Researcher: The binder, a nanobody, covers a helical stretch of its target along with nearby strands and loops. The target comes from a Eubacteriales protein annotated as pyruvate kinase.

Target sequence: MTGIIDRFEGEFCVVEMENGSMRDVRILDIPAGSKEGDVLIFKDNKIFLNKAETEKRKREIEELMKDMFQ

Starting nanobody: QVQLQESGGGLVEAGGSLRLSCLGSGLFSSILQVGWFRQAPGKEREFVASINLRDGSTNYADSVKGRFTISRDNAKNTVYLQMSSLKPEDTAVYYCAGVTTRRRVVWGQGTQVTVSS

Here is the predicted structure of the unmutated complex.
Amino acid sequence: MTGIIDRFEGEFCVVEMENGSMRDVRILDIPAGSKEGDVLIFKDNKIFLNKAETEKRKREIEELMKDMFQ
Amino acid sequence: QVQLQESGGGLVEAGGSLRLSCLGSGLFSSILQVGWFRQAPGKEREFVASINLRDGSTNYADSVKGRFTISRDNAKNTVYLQMSSLKPEDTAVYYCAGVTTRRRVVWGQGTQVTVSS
């Protein structure tokens, strides 16, 4: 199950899950250094950073900005 | 969720100046880049200026270089477009738009700028 970090609020981050629902996750339970827009994997009661998908989305965002703002 | 709202439009004589504001509410920290666009009746929307909110770099359409300046105030969640030496051909609805960390584009509702000769 995956989700995308939407924002940070106090000791929690809000994650948009695949089904569109928003889930509050303790910052202590996510990988250190996680930021808004990072893709998380929820597996076996643990939370991991999906590096490959996170970087793919970053590249897509950069392409969108170049196409839109030139 | 993030929302953008333009303000500062109006009627101004040729040669005059206006400052447009693009105020962000909600999760403004998720916006990576903001741009201004304009659309005159019956024409396609065109790019005017942009600012990258991470590094401050700017880009301008050739038609506005030297007359328009885009800037930001991150503390107020606001991006500005200072328009100077306005011409009748600058008449349009001006929109701000932002690209977010979630690969989404957020548009404001637009503000009318009318430059009379």

What holds them together?

Modeller: The structures and binding effects here are all predictions, not experimental findings. Numbering is sequential along each chain, with no antibody scheme. The binder's Q33, F37, F47, S50, V99, V105 and W107 cover the target's greasy L64, M65, M68 and F69. Its CDR3 arginines, R102 to R104, meet the target's acidic D6, E16 and E60.

Researcher: I'd welcome your opinion on whether L27A with S30Q, both in CDR1, pushes affinity up or down.

Modeller: Up, in the prediction, so this becomes the current lead. A27 gives up leucine's contact with target D6 and R7. But where S30 made no lasting contact, the longer Q30 hydrogen-bonds to target D6, including its backbone, and uses its own backbone to bond with E36. These bonds plausibly outweigh the loss. The binder's R102 also gains target I4 and nears R57, while R104 loses its salt bridge to E16.

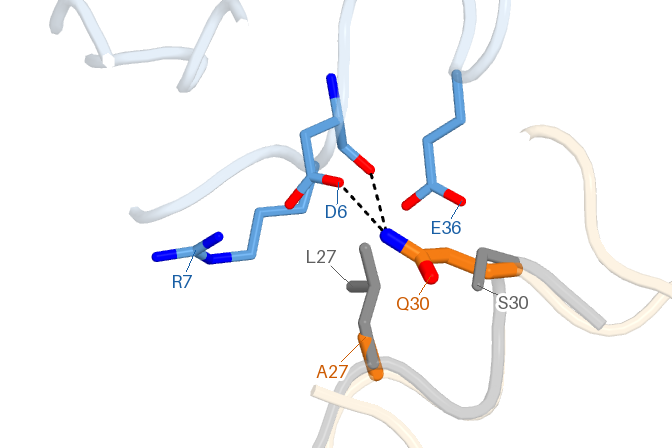
S30Q and L27A near target D6, R7 and E36, with old side chains gray, new ones orange and target residues blue. The close-ups each come from a single predicted structure, whose polar contacts are dashed; only those that persist from model to model count as bonds in the text.

Researcher: Is N59D with T101P likely to make the binder stickier?

Modeller: No, likely far less sticky, and the model cannot settle on a placement. N59 in CDR2 grazes target F69, while T101 in CDR3 rests against E36. Aspartate adds charge beside a hydrophobic ring and proline constrains the loop, so either could be responsible.

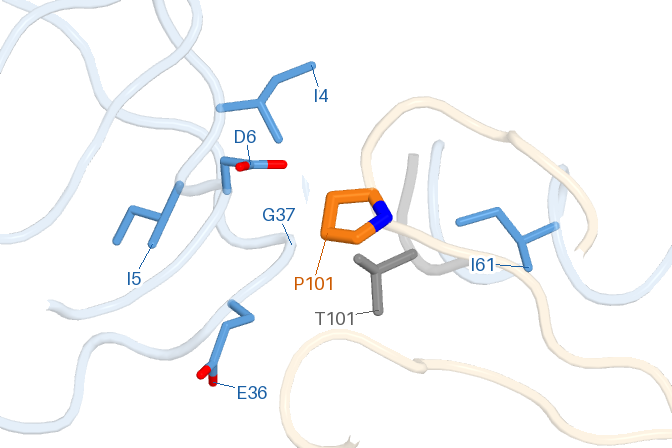
T101P among target residues including D6, E36 and I61.

Researcher: Can you tell me whether T100D with R103A, in CDR3, damages the interface?

Modeller: Yes, predicted binding suffers badly. Position 100 only brushes target I61 either way. R103 lies against target E60 and I61 and forms a salt bridge with E60, whereas alanine merely skims I61 and L64. Losing that bridge while adding acid near an acidic surface may explain it, despite new contacts from binder Q30 to D6 and L32 to I61.

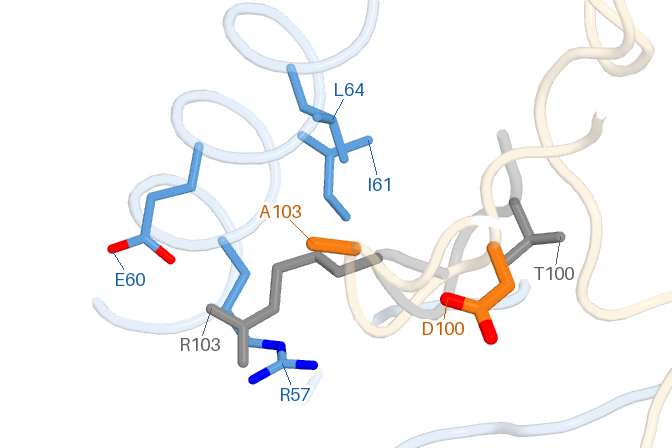
R103A and T100D beside target R57, E60, I61 and L64.

Researcher: If we make G35A and T101I, do we lose affinity?

Modeller: Yes, predicted affinity falls steeply, with no reliable binding geometry. In the current lead, G35 in CDR1 lightly touches target F69 and T101 meets E36. Both mutations add bulk, so crowding is possible at either site.

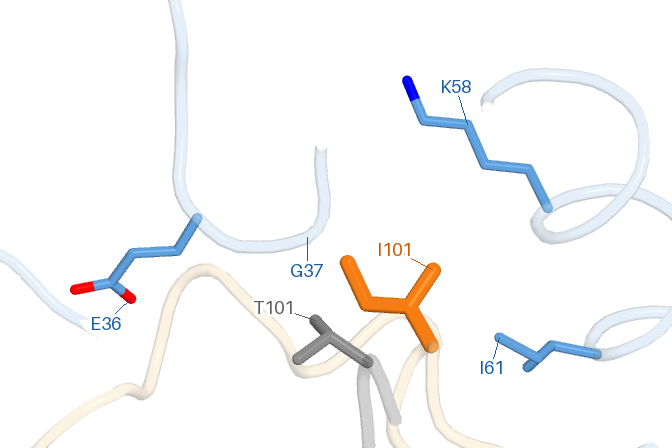
T101I with target E36, G37, K58 and I61.

Researcher: Would you expect S50I with T101V to help the binder engage?

Modeller: No, it should hinder engagement severely, and the modelled placement becomes uncertain. The small S50 in CDR2 sits against target F69, where isoleucine may not fit. Valine is about the size of T101, beside target E36, but lacks its hydroxyl. This round cannot separate those effects.

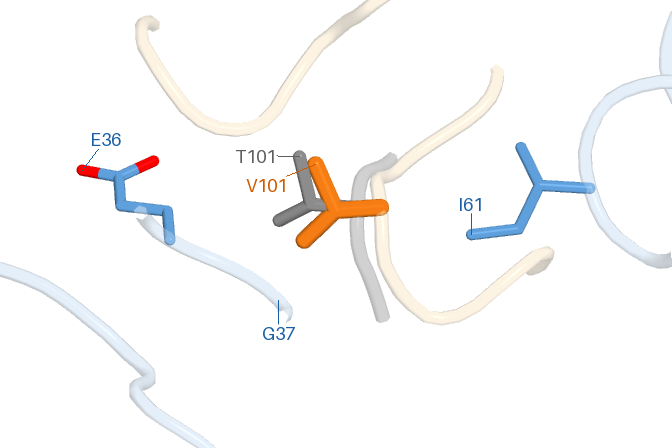
T101V laid onto the earlier design's pose, near target E36, G37 and I61.

Researcher: In the model, do S29N and S50W tighten or loosen the complex?

Modeller: They loosen the modelled complex greatly, leaving no trustworthy arrangement. S29 in CDR1 hydrogen-bonds to target E36, and asparagine may not preserve that geometry. Tryptophan is also far bulkier than S50, again suggesting limited room beside target F69.

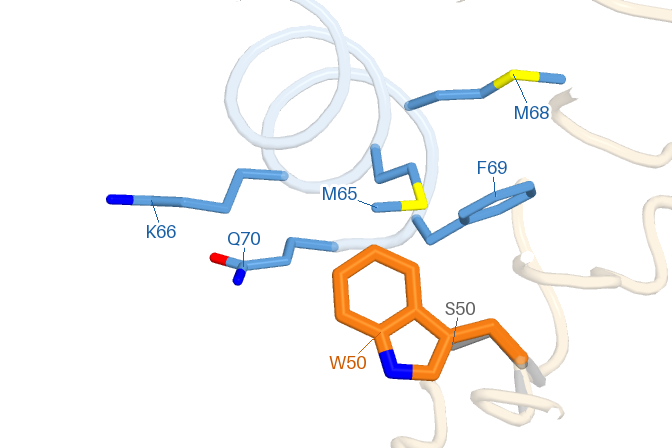
S50W laid onto the earlier design's pose, near target M65, M68 and F69.

Researcher: Do L32N and R103F push affinity up or down?

Modeller: Far down, by prediction, with no dependable docking. L32 in CDR1 brushes target I61 and M65, greasy neighbors that offer asparagine little. Phenylalanine cannot replace R103's salt bridge to target E60. Either mismatch could matter.

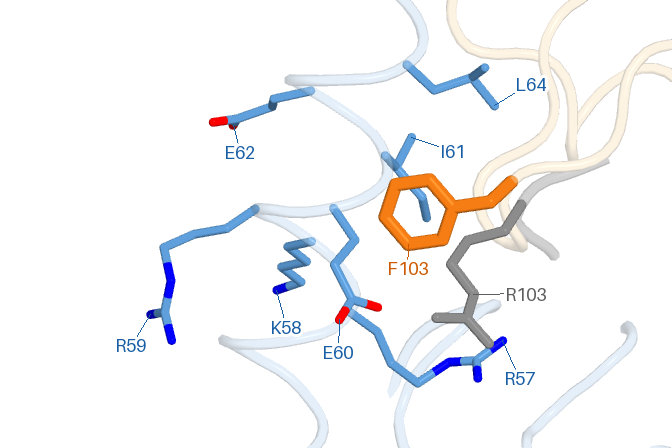
R103F laid onto the earlier design's pose, near target R57, E60, I61 and L64.

Researcher: Are S29K and R103H likely to make it stickier?

Modeller: No, predicted to be less sticky. Lysine might seem suited to target E36, yet it only grazes it, losing serine's hydrogen bond. H103 lies against target E60, I61 and L64 without the salt bridge. Binder R102 also leaves I4 and moves away from R57. The lost polar bonds are a plausible cause.

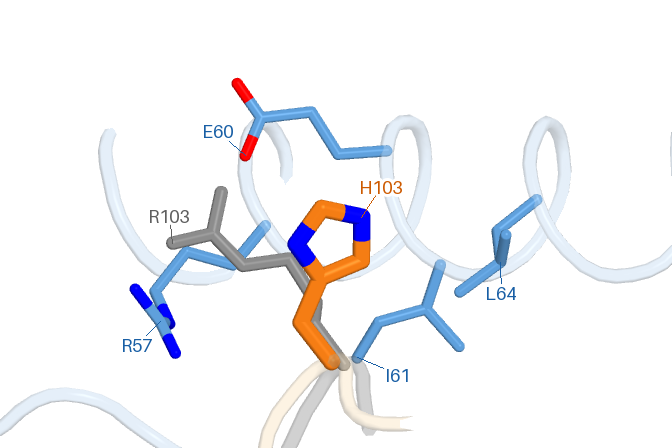
R103H against target R57, E60, I61 and L64.

Researcher: Does Q30S with V34L, both in CDR1, damage the interface?

Modeller: Yes, binding is expected to suffer. Serine hardly reaches target D6, so Q30's hydrogen bonds to D6 and E36 disappear, and binder R102 loses I4. Position 34 stays at the fringe of target F69 either way. That points toward glutamine's value, though V34L could contribute.

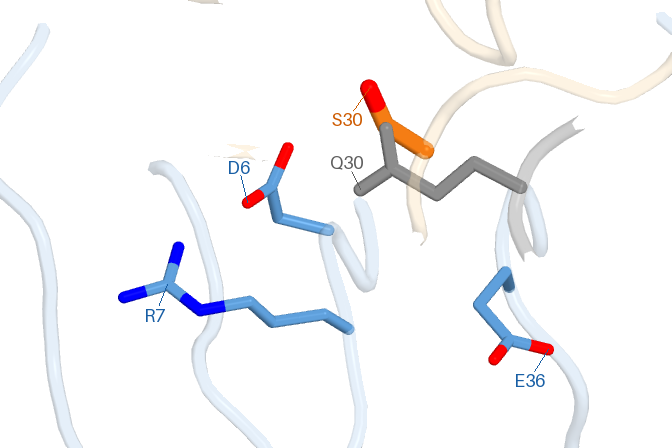
Q30S near target D6, R7 and E36.

Researcher: If we make T100H and R103S, do we lose affinity?

Modeller: Yes, computed affinity drops sharply, and the binder's position is unresolved. Histidine puts a ring where T100 just reaches target I61. Serine lacks both the charge and the length that let R103 pair with target E60, which may be part of the cost.

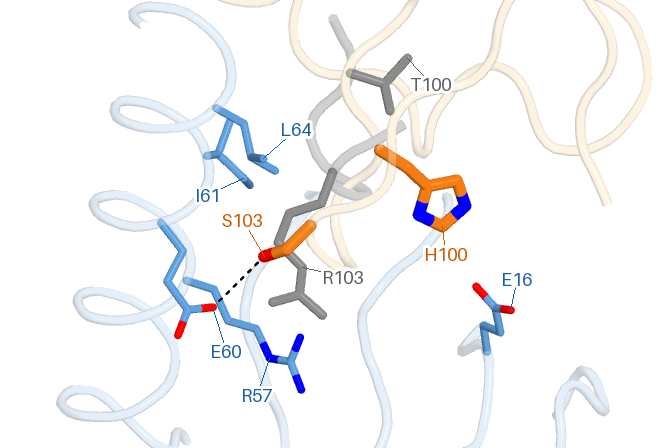
R103S and T100H near target R57, E60, I61 and L64.

Researcher: Would you expect L32F with A97S to help engagement?

Modeller: No, the model expects it to hinder greatly and finds no convincing fit. L32 skims target I61 and M65, and A97, at the base of CDR3, skims M68 and F69. A larger ring or a hydroxyl might disturb these sites, but such faint contacts don't explain so large a drop.

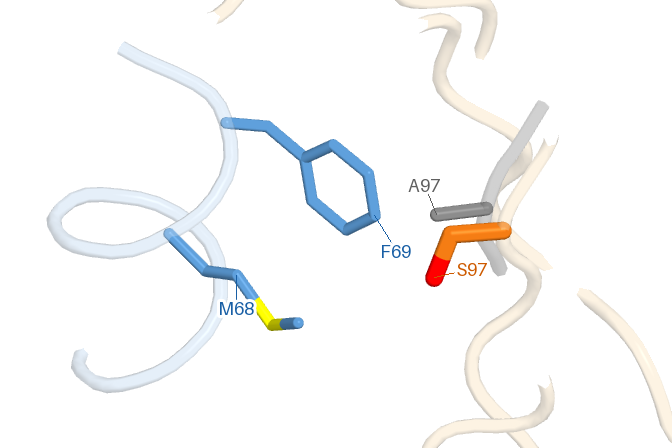
A97S beside target M68 and F69.

Researcher: Do S29K and R102Y tighten or loosen the modelled complex?

Modeller: They loosen it greatly, and no clear binding mode emerges. R102 touches target I4 and forms salt bridges with D6 and E16, which neutral tyrosine cannot make. S29's hydrogen bond to target E36 is also at risk. S29K appeared in a milder loss earlier, which suggests that R102 matters.

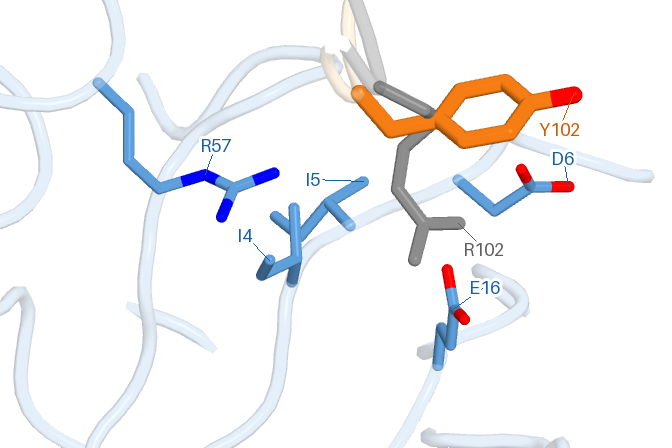
R102Y with target I4, D6, E16 and R57.

Researcher: What about S29N with V99F: affinity up or down?

Modeller: A long way down, the model predicts. N29 loses the bond to target E36. V99 in CDR3 nestles against target L64, M65 and F69, while phenylalanine meets I61, L64, M65 and M68, and the binder sits differently. The ring suits the chemistry but may be too large for the original fit.

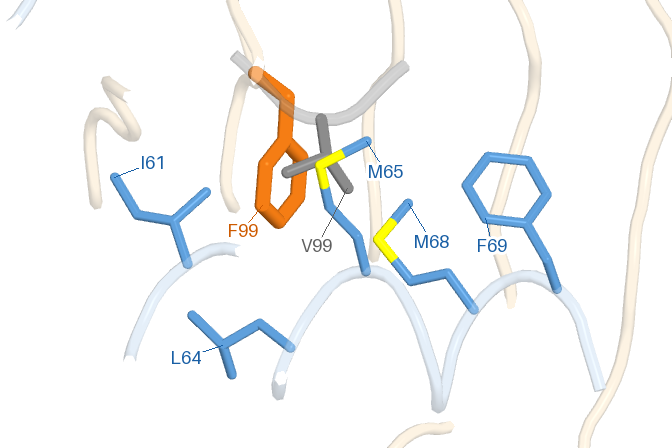
V99F among target I61, L64, M65, M68 and F69.

Researcher: Is A27L with T101V likely to make the binder stickier?

Modeller: Yes, predicted stickier, and it becomes the current lead. The restored L27 reaches target R7, which alanine did not. V101 keeps threonine's contact with target E36, so the hydroxyl seems dispensable. Binder L32 now settles against M65, R102 gains a backbone hydrogen bond with R57, and R104 regains its salt bridge to E16. Neither mutation gets sole credit, but S50I now looks the likelier culprit in the earlier T101V pairing.

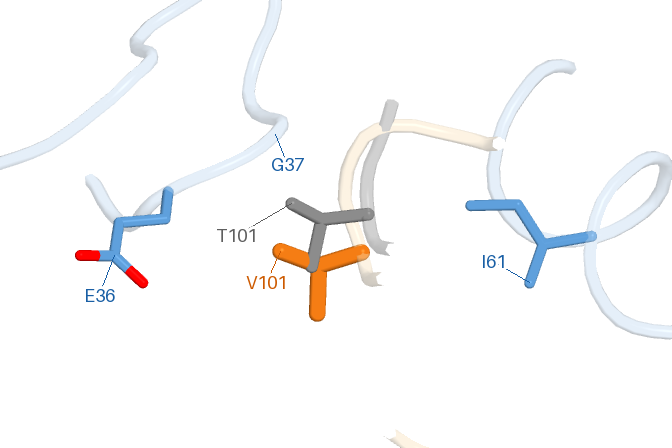
T101V beside target E36, G37 and I61.

Researcher: Can you tell me whether G35D with V99I damages the interface?

Modeller: Yes, predicted binding suffers heavily, without a credible placement. Aspartate brings charge and bulk where G35 brushes target F69. Isoleucine enlarges V99 against target L64, M65 and F69. Either may disrupt a close hydrophobic fit.

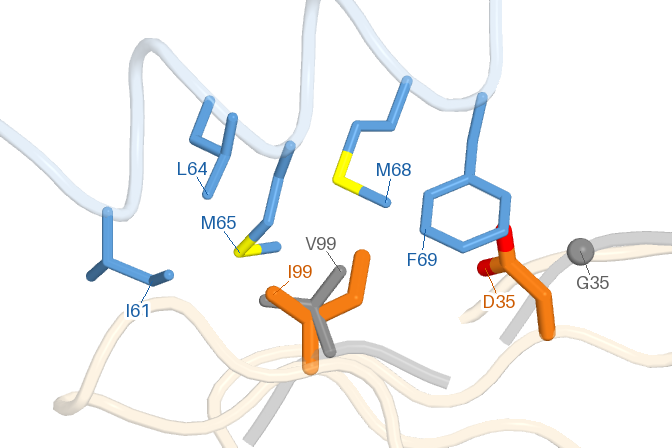
V99I and G35D near target L64, M65, M68 and F69.

Researcher: If we make I31V and R103A, do we lose affinity?

Modeller: Yes, modelled affinity falls. Position 31 in CDR1 makes no lasting contact with either side chain. A103 keeps target I61 but loses the E60 salt bridge. This is the clearest hint that the bridge is worth having arginine near the target's like-charged R57, although I31V could act indirectly.

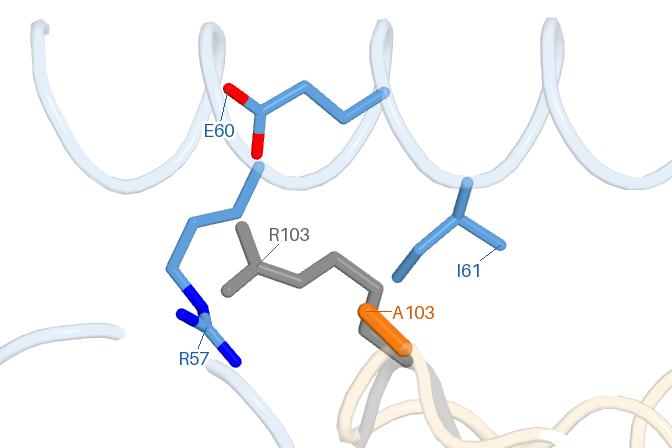
R103A near target R57, E60 and I61.

Researcher: Would you expect Q30T with R103A to help engagement?

Modeller: No, it is predicted to hinder it severely. Q30 bonds to the backbone of target D6 and leans on E36, while the shorter threonine only grazes D6. A103 again keeps I61 without bridging to E60. Binder R102 loses its D6 salt bridge, and L32 shifts from M65 to I61. Weakening several polar anchors together may explain the larger loss.

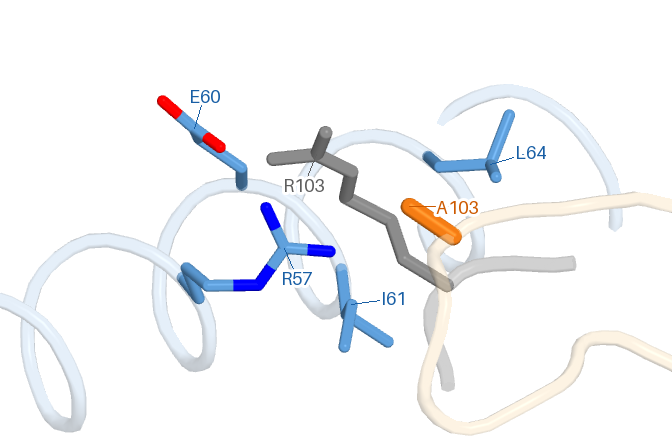
R103A with target R57, E60, I61 and L64.

Researcher: Which design comes out best overall?

Modeller: The current lead, which carries S30Q and T101V, with L27 restored. Its predicted binding is far better than the starting design's, though the interface is modelled with only moderate confidence.

Final sequence: QVQLQESGGGLVEAGGSLRLSCLGSGLFSQILQVGWFRQAPGKEREFVASINLRDGSTNYADSVKGRFTISRDNAKNTVYLQMSSLKPEDTAVYYCAGVTVRRRVVWGQGTQVTVSS

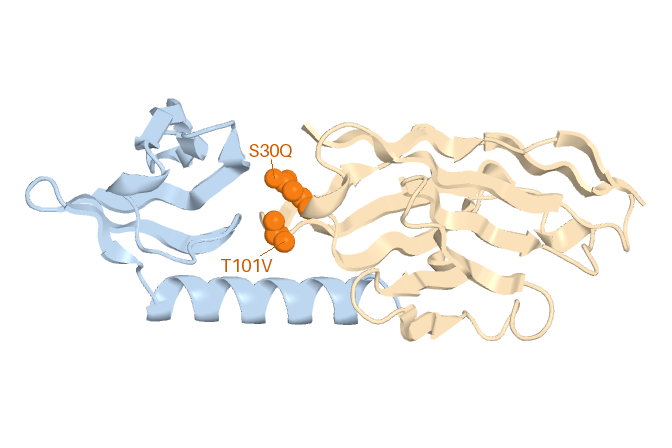
The final complex, with the target pale blue, the binder pale orange and side chains differing from the start as orange spheres.

Researcher: So what does this target want from a binder?

Modeller: The predictions favor a close hydrophobic fit over target L64, M65, M68 and F69, supplied by binder L32, F37, F47, V99, V105 and W107, with Q33 alongside and N59 bonding to F69's backbone. Small G35 and S50 appear to leave room for F69.

They also favor arginines facing the target's acids: R102 for D6 and E16, R103 for E60, and R104 for E16. At the edge, they favor glutamine at binder position 30 to reach D6, serine at 29, leucine at 27 against R7, and a compact valine at 101 against E36.

They disfavor extra bulk at binder positions 35, 50 and 99, proline or isoleucine at 101, shortening Q30, and replacing R102 or R103. Since the mutations came in pairs, each of these preferences is an inference.